Biochemist: How does a minibinder cover nonpolar helix faces and an exposed strand edge while accommodating the charged side chains around them? That is the problem at this site on a Haladaptatus DNA-directed DNA polymerase.

Target: MDAYRDPEEVCEELRSWVDRLERGAVDPSELVITNRVSKKKEDYTQSTRSVAALERASDLGLGRAPGQSVSYVVVDNAKKSRERVMLASEELDEYDTGFYRELLVRAAASVLSPLGWRESDIEEELGRYTESSLASFV

Starting binder: QHPIKHPNVRLLFATLVSLVRVYARVQGLPLSEEDIEEVAEEVYLIMDRDIRTGAFTEEGEAEAAAILRRAQ

Backbone model:
Amino acid sequence: MDAYRDPEEVCEELRSWVDRLERGAVDPSELVITNRVSKKKEDYTQSTRSVAALERASDLGLGRAPGQSVSYVVVDNAKKSRERVMLASEELDEYDTGFYRELLVRAAASVLSPLGWRESDIEEELGRYTESSLASFV
Amino acid sequence: QHPIKHPNVRLLFATLVSLVRVYARVQGLPLSEEDIEEVAEEVYLIMDRDIRTGAFTEEGEAEAAAILRRAQ
Repeated sequence: MDAYRDPEEVCEELRSWVDRLERGAVDPSELVITNRVSKKKEDYTQSTRSVAALERASDLGLGRAPGQSVSYVVVDNAKKSRERVMLASEELDEYDTGFYRELLVRAAASVLSPLGWRESDIEEELGRYTESSLASFV
Repeated sequence: QHPIKHPNVRLLFATLVSLVRVYARVQGLPLSEEDIEEVAEEVYLIMDRDIRTGAFTEEGEAEAAAILRRAQ
């Protein structure tokens, strides 16, 4: 009945998922992305995660052709080559926390959009939680 | 066919179900667990497309918003 805190309660639930992600407590297998290989590597207009995955797969003797799929986890979205991802078939022990956190924040923004909340509102609310705990990290 | 319903970022779907459930509860929406999962699935599919293309757009955000409004 306390409608005025409805967005904040959704953000509290989001916080629990984000906390698991940030602590490294999520099994990387839950973070796998699968893309169908739809064009030649040179036809991609951007350095994509699919291209990075194809390059890594090729290096490992697991190359993919158009029409096949490649499955991977993002481990460093700032990189462009084989260092950006790891294949789902490898021993997964890390992931790019920030990349996946952004996905969860966008999920919350979708759910809260009828209430007028955007990603920036959610990030601000999450920052309130983070600031209360940041005293131990500086 | 035996579906792999959520091949991309299974954590995302689980999170969406959890958030939609809390949203429905705090908004007083009479959604069953099946309804909650259907709403979460619809939003997930929009996000899955954006994950695959590498770009999140205002159109995708508007589509997701429409799903949530229809659930009300």

Structural biologist: Every structure and binding outcome here is computed, not measured. Each variant is compared with the parent sequence, the best design so far.

Biochemist: Take Ile4Leu + Leu68Met. What do the original binder residues touch?

Structural biologist: Loop residue Ile4 has no steady partner; Leu68, in helix 3, meets target Val111 and Pro114. The variant ranks better and becomes the parent. Met68 keeps both partners, Leu4 stays free, and binder Tyr23 gains target Leu112. Flexible methionine may fit better, though neither change is isolated.

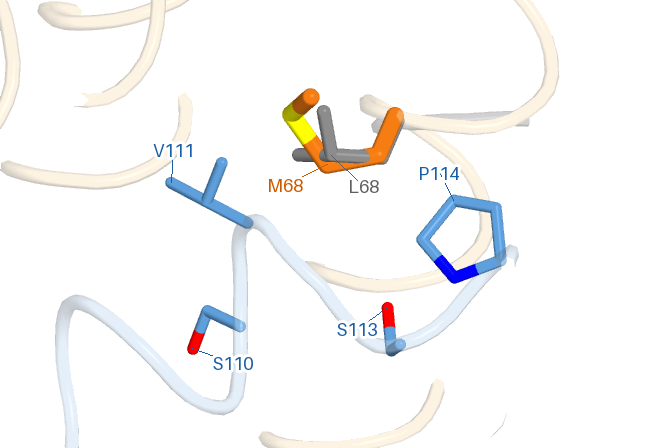
Leu68Met near target Val111 and Pro114, with the old side chain gray, the new orange and target residues blue. Each close-up shows one of several predicted models, with close polar atoms joined by dashes; some don't hold up in repeat predictions, and the text doesn't count them.

Biochemist: And Val9Thr + Leu16Tyr?

Structural biologist: Loop residue Val9 touches target Leu31, Ile33 and Tyr100, and its backbone hydrogen-bonds to Val32. Leu16, in helix 1, meets target Ala107. The ranking holds level, so the parent stays. Thr9 keeps the bond but loses Leu31 and Ile33, while Tyr16 adds target Val111, perhaps compensating.

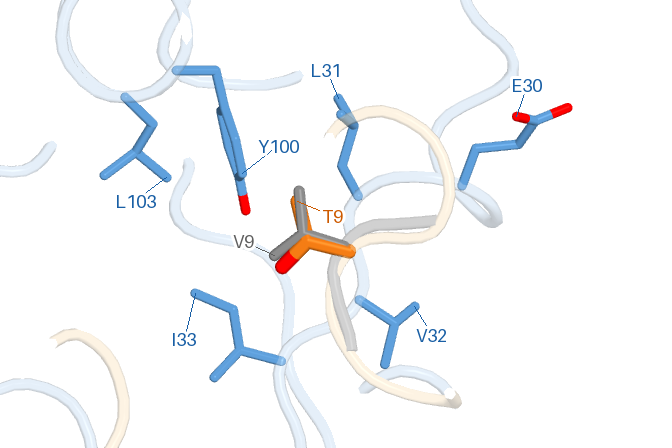
Val9Thr beside target Leu31, Val32, Ile33 and Tyr100.

Biochemist: What about Arg10His + Arg52Val?

Structural biologist: Arg10, in helix 1, hydrogen-bonds to target Ser29 and Glu30; Arg52, in helix 2, to target Asn35. The pair is computed to be neutral. The Glu30 and Asn35 bonds survive, probably because they use the binder's backbone.

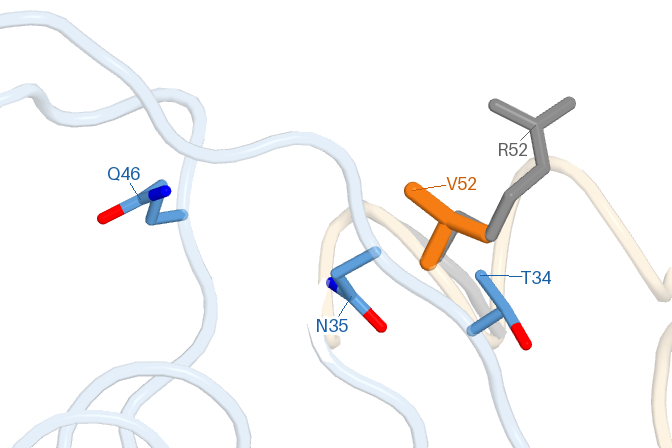
Arg52Val near target Thr34 and Asn35.

Biochemist: How does Leu4Ile + Ala14Arg + Thr53Ala fare?

Structural biologist: Leu4 is free, Ala14 touches target Trp17, and Thr53 grazes target Thr45 and Gln46. This ranks better, and all three carry forward. Arg14 keeps Trp17 and adds a salt bridge to target Glu30, a plausible but unisolated contribution. Ile4 and Ala53 contact little or nothing.

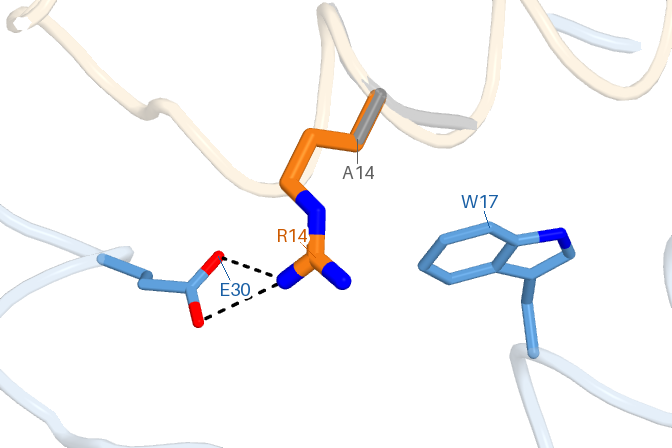
Ala14Arg beside target Trp17 and Glu30.

Biochemist: Then Arg14His + Arg25Lys?

Structural biologist: These helix 1 arginines form salt bridges with target Glu30 and Glu9, respectively. The ranking is essentially unchanged. His14 keeps Trp17, but both bridges go, so neither seems essential, perhaps because water competes for exposed charges.

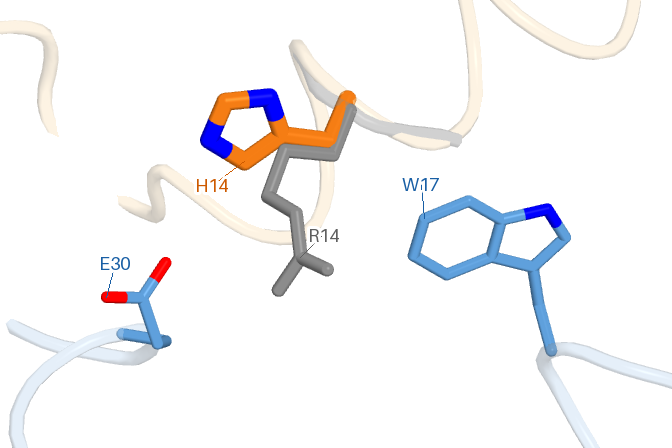
Arg14His beside target Trp17 and Glu30.

Biochemist: What happens with Asn8Trp + Leu11Lys + Tyr23Ser?

Structural biologist: Asn8 touches target Ile33 and hydrogen-bonds to Thr34's backbone. Leu11 nestles among target Trp17, Val26, Leu31 and Leu104; Tyr23 covers target Val10, Val111 and Leu115. The variant ranks far worse, with no reliable binding arrangement. Burying lysine's charge and shrinking the tyrosine could both hurt.

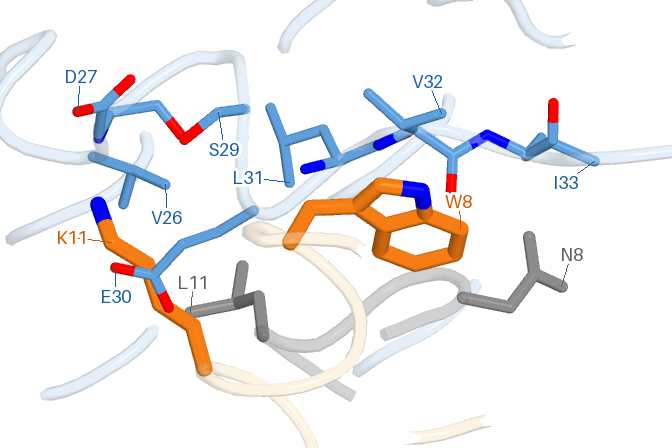
Leu11Lys and Asn8Trp overlaid on the parent's pose near target Val26, Leu31 and Ile33.

Biochemist: And Asn8Phe + Tyr23Met + Arg25Glu?

Structural biologist: Asn8 bonds to target Thr34, Tyr23 covers that nonpolar patch, and Arg25 pairs with target Glu9. The combination is computed to be unfavorable. Met23 keeps its partners, but Phe8 loses the hydrogen bond, and Glu25 has no steady contact, possibly being repelled by Glu9.

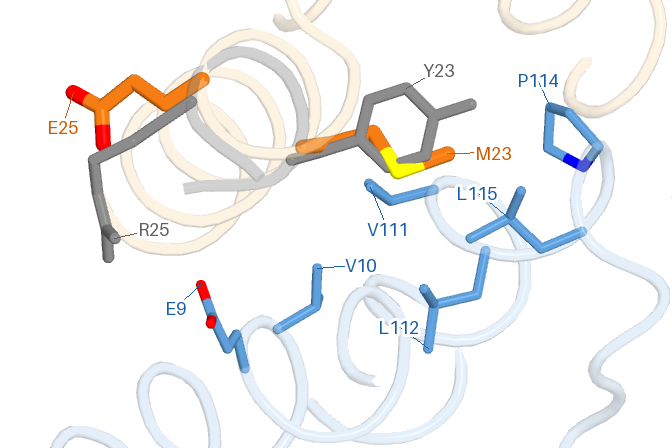
Tyr23Met and Arg25Glu near target Glu9, Val10, Val111 and Leu115.

Biochemist: What of Leu19His + Glu61Leu?

Structural biologist: Leu19, in helix 1, sits among target Val10, Glu13, Leu14, Ala108 and Val111. Glu61, in helix 3, pairs with target Arg106. This ranks far worse, and the binder's placement becomes uncertain. Polar histidine may suit the largely nonpolar pocket poorly, though Leu61 also cannot form a salt bridge.

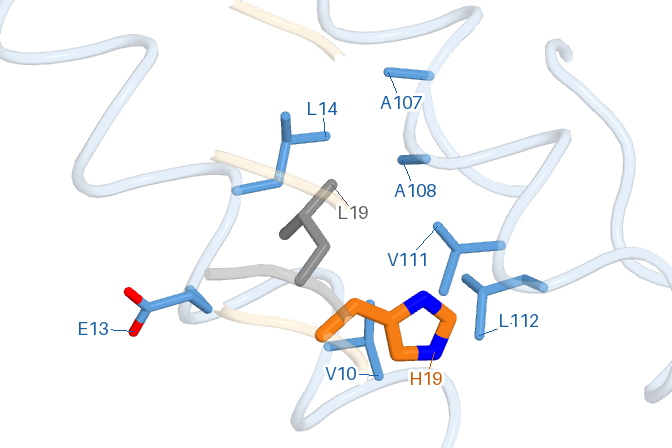
Leu19His overlaid on the parent's pose among target Val10, Leu14, Ala108 and Val111.

Biochemist: How about Leu11Thr + Leu19Met?

Structural biologist: Both leucines fill nonpolar pockets, by target Trp17 and Leu14 respectively. The result is a tie with the parent. Thr11 retains only its backbone bond to target Glu30, while Met19 keeps all its partners and adds target Ala107. Apparently a smaller, uncharged residue is tolerable at 11, at least alongside Met19.

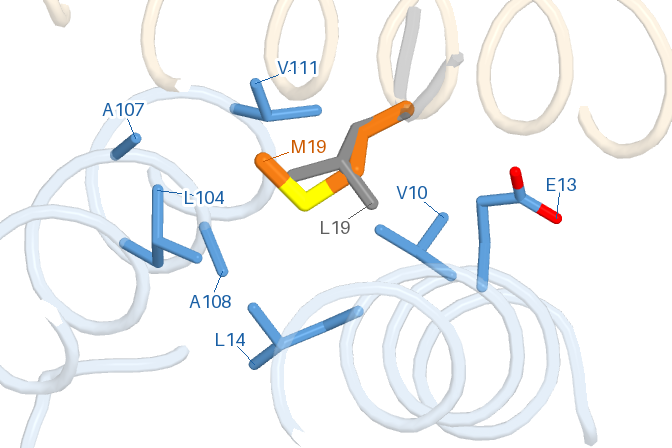
Leu19Met among target Val10, Leu14, Ala107 and Val111.

Biochemist: And Leu19Glu + Ala65Asp?

Structural biologist: Leu19 fills its pocket; Ala65, in helix 3, brushes target Ser113. The pair is computed to be strongly unfavorable, with no dependable docking. Burying a carboxylate near target Glu13 is the likely cost, though Asp65 may contribute.

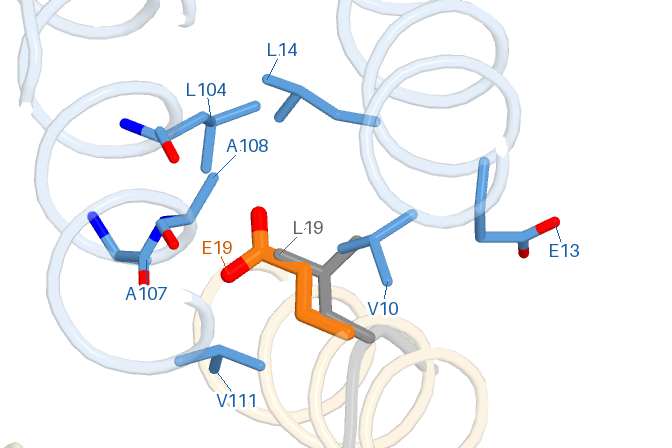
Leu19Glu overlaid on the parent's pose near target Val10, Glu13 and Leu14.

Biochemist: What does Ile51Gly + Ala53Ser do?

Structural biologist: In helix 2, Ile51 touches target Ile33 and Leu103 and bonds through its backbone to Arg49; Ala53 skims target Ser47. The variant ranks far worse. Gly51 keeps only the bond, and Ser53 has no steady partner. Glycine probably leaves a cavity and may loosen the helix.

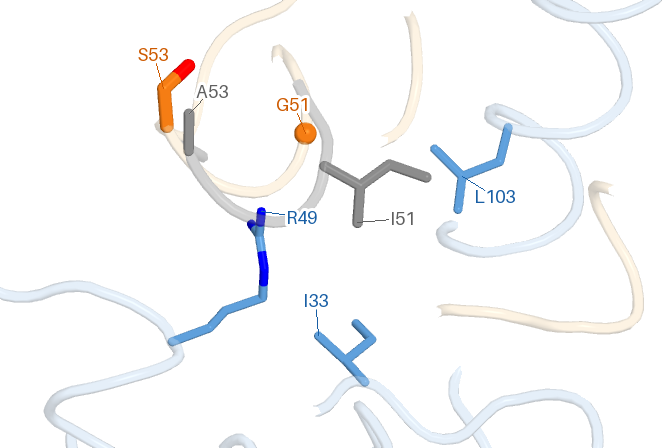
Ile51Gly and Ala53Ser near target Ile33, Arg49 and Leu103.

Biochemist: Consider Asn8Asp + Leu19Tyr + Val22Asn.

Structural biologist: Asn8 meets the target's strand, Leu19 its pocket, and Val22 its Val10 and Glu13. Together the changes rank far worse, leaving no trustworthy model of the complex. Tyrosine may crowd the pocket, but added charge at 8 and polarity at 22 are also suspects.

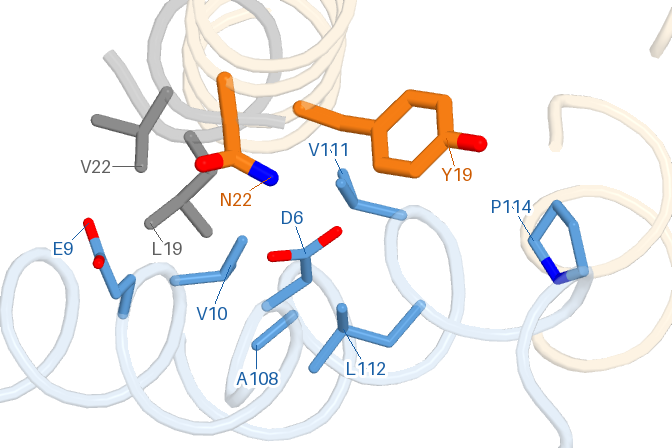
Leu19Tyr and Val22Asn overlaid on the parent's pose near target Val10, Ala108 and Val111.

Biochemist: And Arg10Tyr + Arg52Gln + Met68Lys?

Structural biologist: The arginines make backbone bonds to target Glu30 and Asn35, while Met68 covers target Val111 and Pro114. This ranks worse. Tyr10 keeps its contacts, Gln52 loses its bond, and Lys68 leaves the patch, as does binder Arg69. A charged tip probably suits that nonpolar surface poorly.

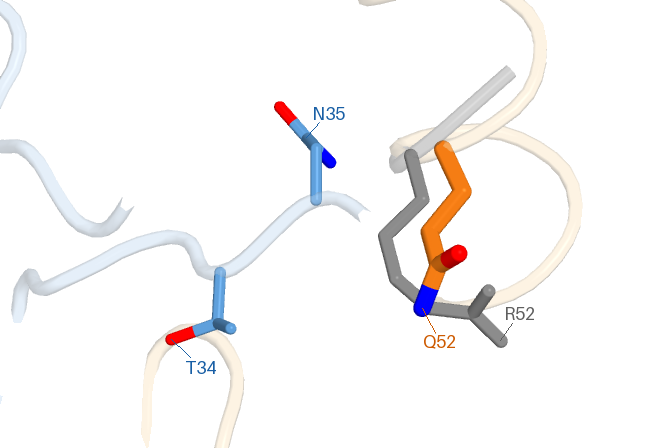
Arg52Gln beside target Thr34 and Asn35.

Biochemist: What about Val43His + Gly54Trp?

Structural biologist: Val43, in helix 2, grazes target Ser110; loop residue Gly54 grazes target Ser47 and Arg49. The outcome is computed to be strongly unfavorable. His43 hydrogen-bonds to Ser110, but Trp54 finds no steady partner and the binder shifts, parting its Leu19 from target Val111 and its Phe56 from target Leu103. Added bulk may disturb the fit.

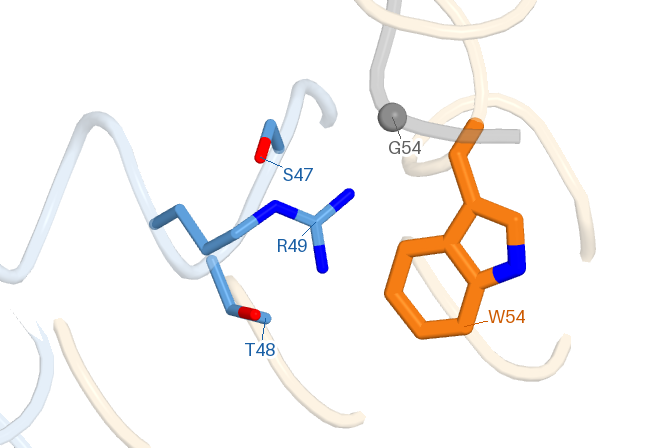
Gly54Trp near target Ser47, Thr48 and Arg49.

Biochemist: And Val9Ile + Arg10Tyr + Met68Thr?

Structural biologist: Val9 and Arg10 pair with the target backbone at Val32 and Glu30; Met68 rests against target Val111 and Pro114. The variant ranks far worse. Ile9 and Tyr10 keep their contacts, but Thr68 loses its own, and binder Arg69 leaves Pro114. Threonine may be too short, although Tyr10 could share the blame.

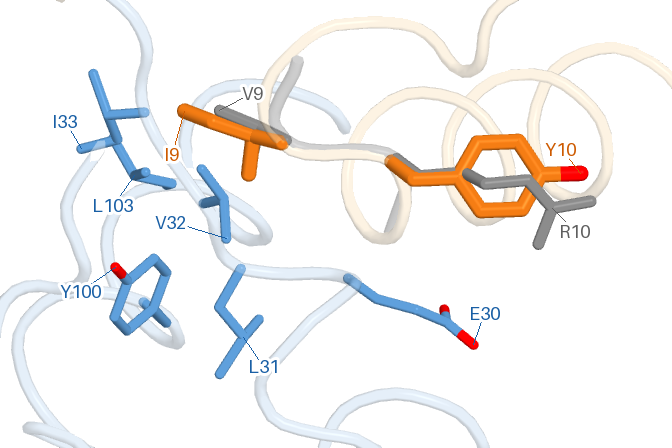
Val9Ile and Arg10Tyr beside target Glu30, Val32, Ile33 and Tyr100.

Biochemist: How does Asn8Ser + Val9Met + Leu12Arg compare?

Structural biologist: Asn8 and Val9 bond to target Thr34 and Val32; Leu12 lightly contacts target Leu103, Leu104 and Ala107. It ranks far worse. Ser8 takes over the Val32 bond, Met9 keeps only Ile33, and binder Arg10 loses target Glu30, suggesting the backbone pairing slips. Arg12 merely brushes Leu104.

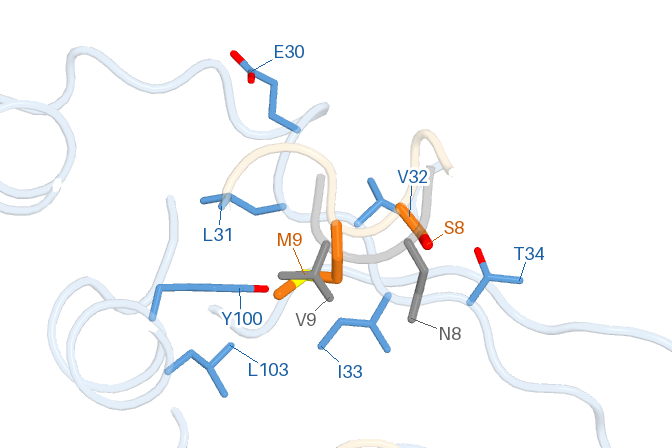
Val9Met and Asn8Ser along target Glu30, Val32, Ile33 and Thr34.

Biochemist: And Arg10Tyr + Leu11Lys + Arg25Leu?

Structural biologist: Arg10 meets target Glu30, Leu11 occupies the pocket by target Trp17, and Arg25 pairs with target Glu9. The set is computed to be strongly unfavorable, without a credible bound arrangement. Both Lys11 variants behave this way, which points toward buried charge without proving it.

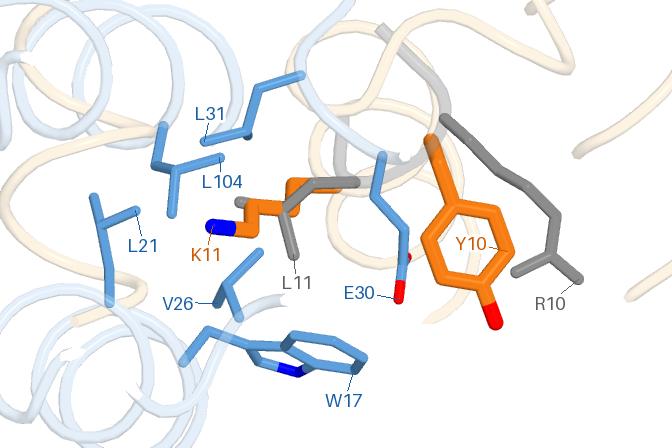
Leu11Lys and Arg10Tyr overlaid on the parent's pose near target Trp17, Glu30, Leu31 and Leu104.

Biochemist: Which design comes out best?

Structural biologist: The one carrying Ala14Arg + Thr53Ala + Leu68Met, with Ile4 restored. It ranks far better than the start, and its interface is confidently predicted.

Final binder: QHPIKHPNVRLLFRTLVSLVRVYARVQGLPLSEEDIEEVAEEVYLIMDRDIRAGAFTEEGEAEAAAIMRRAQ

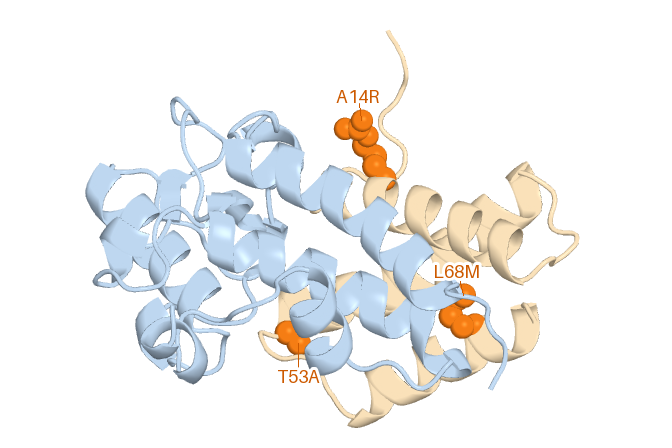
The final complex, with the target pale blue, the binder pale orange and side chains differing from the start as orange spheres.

Biochemist: So what does this target want?

Structural biologist: The predictions favor nonpolar side chains on the binder: leucine or methionine at 19 beside target Leu14, isoleucine at 51 against target Ile33 and Leu103, and methionine at 68 over target Val111 and Pro114. They favor an uncharged residue at 11, a sizeable one such as tyrosine at 23, and Asn8 and Val9 along the target's strand, with backbone pairing preserved through position 11. The salt bridges from Arg14 and Arg25 look optional.

Most changes come in groups, so individual effects remain inferences. Still, the predictions argue against charge at 11, 19 or 68, polar rings at 19, stripping the side chain from 51, and added bulk at 43 and 54 together.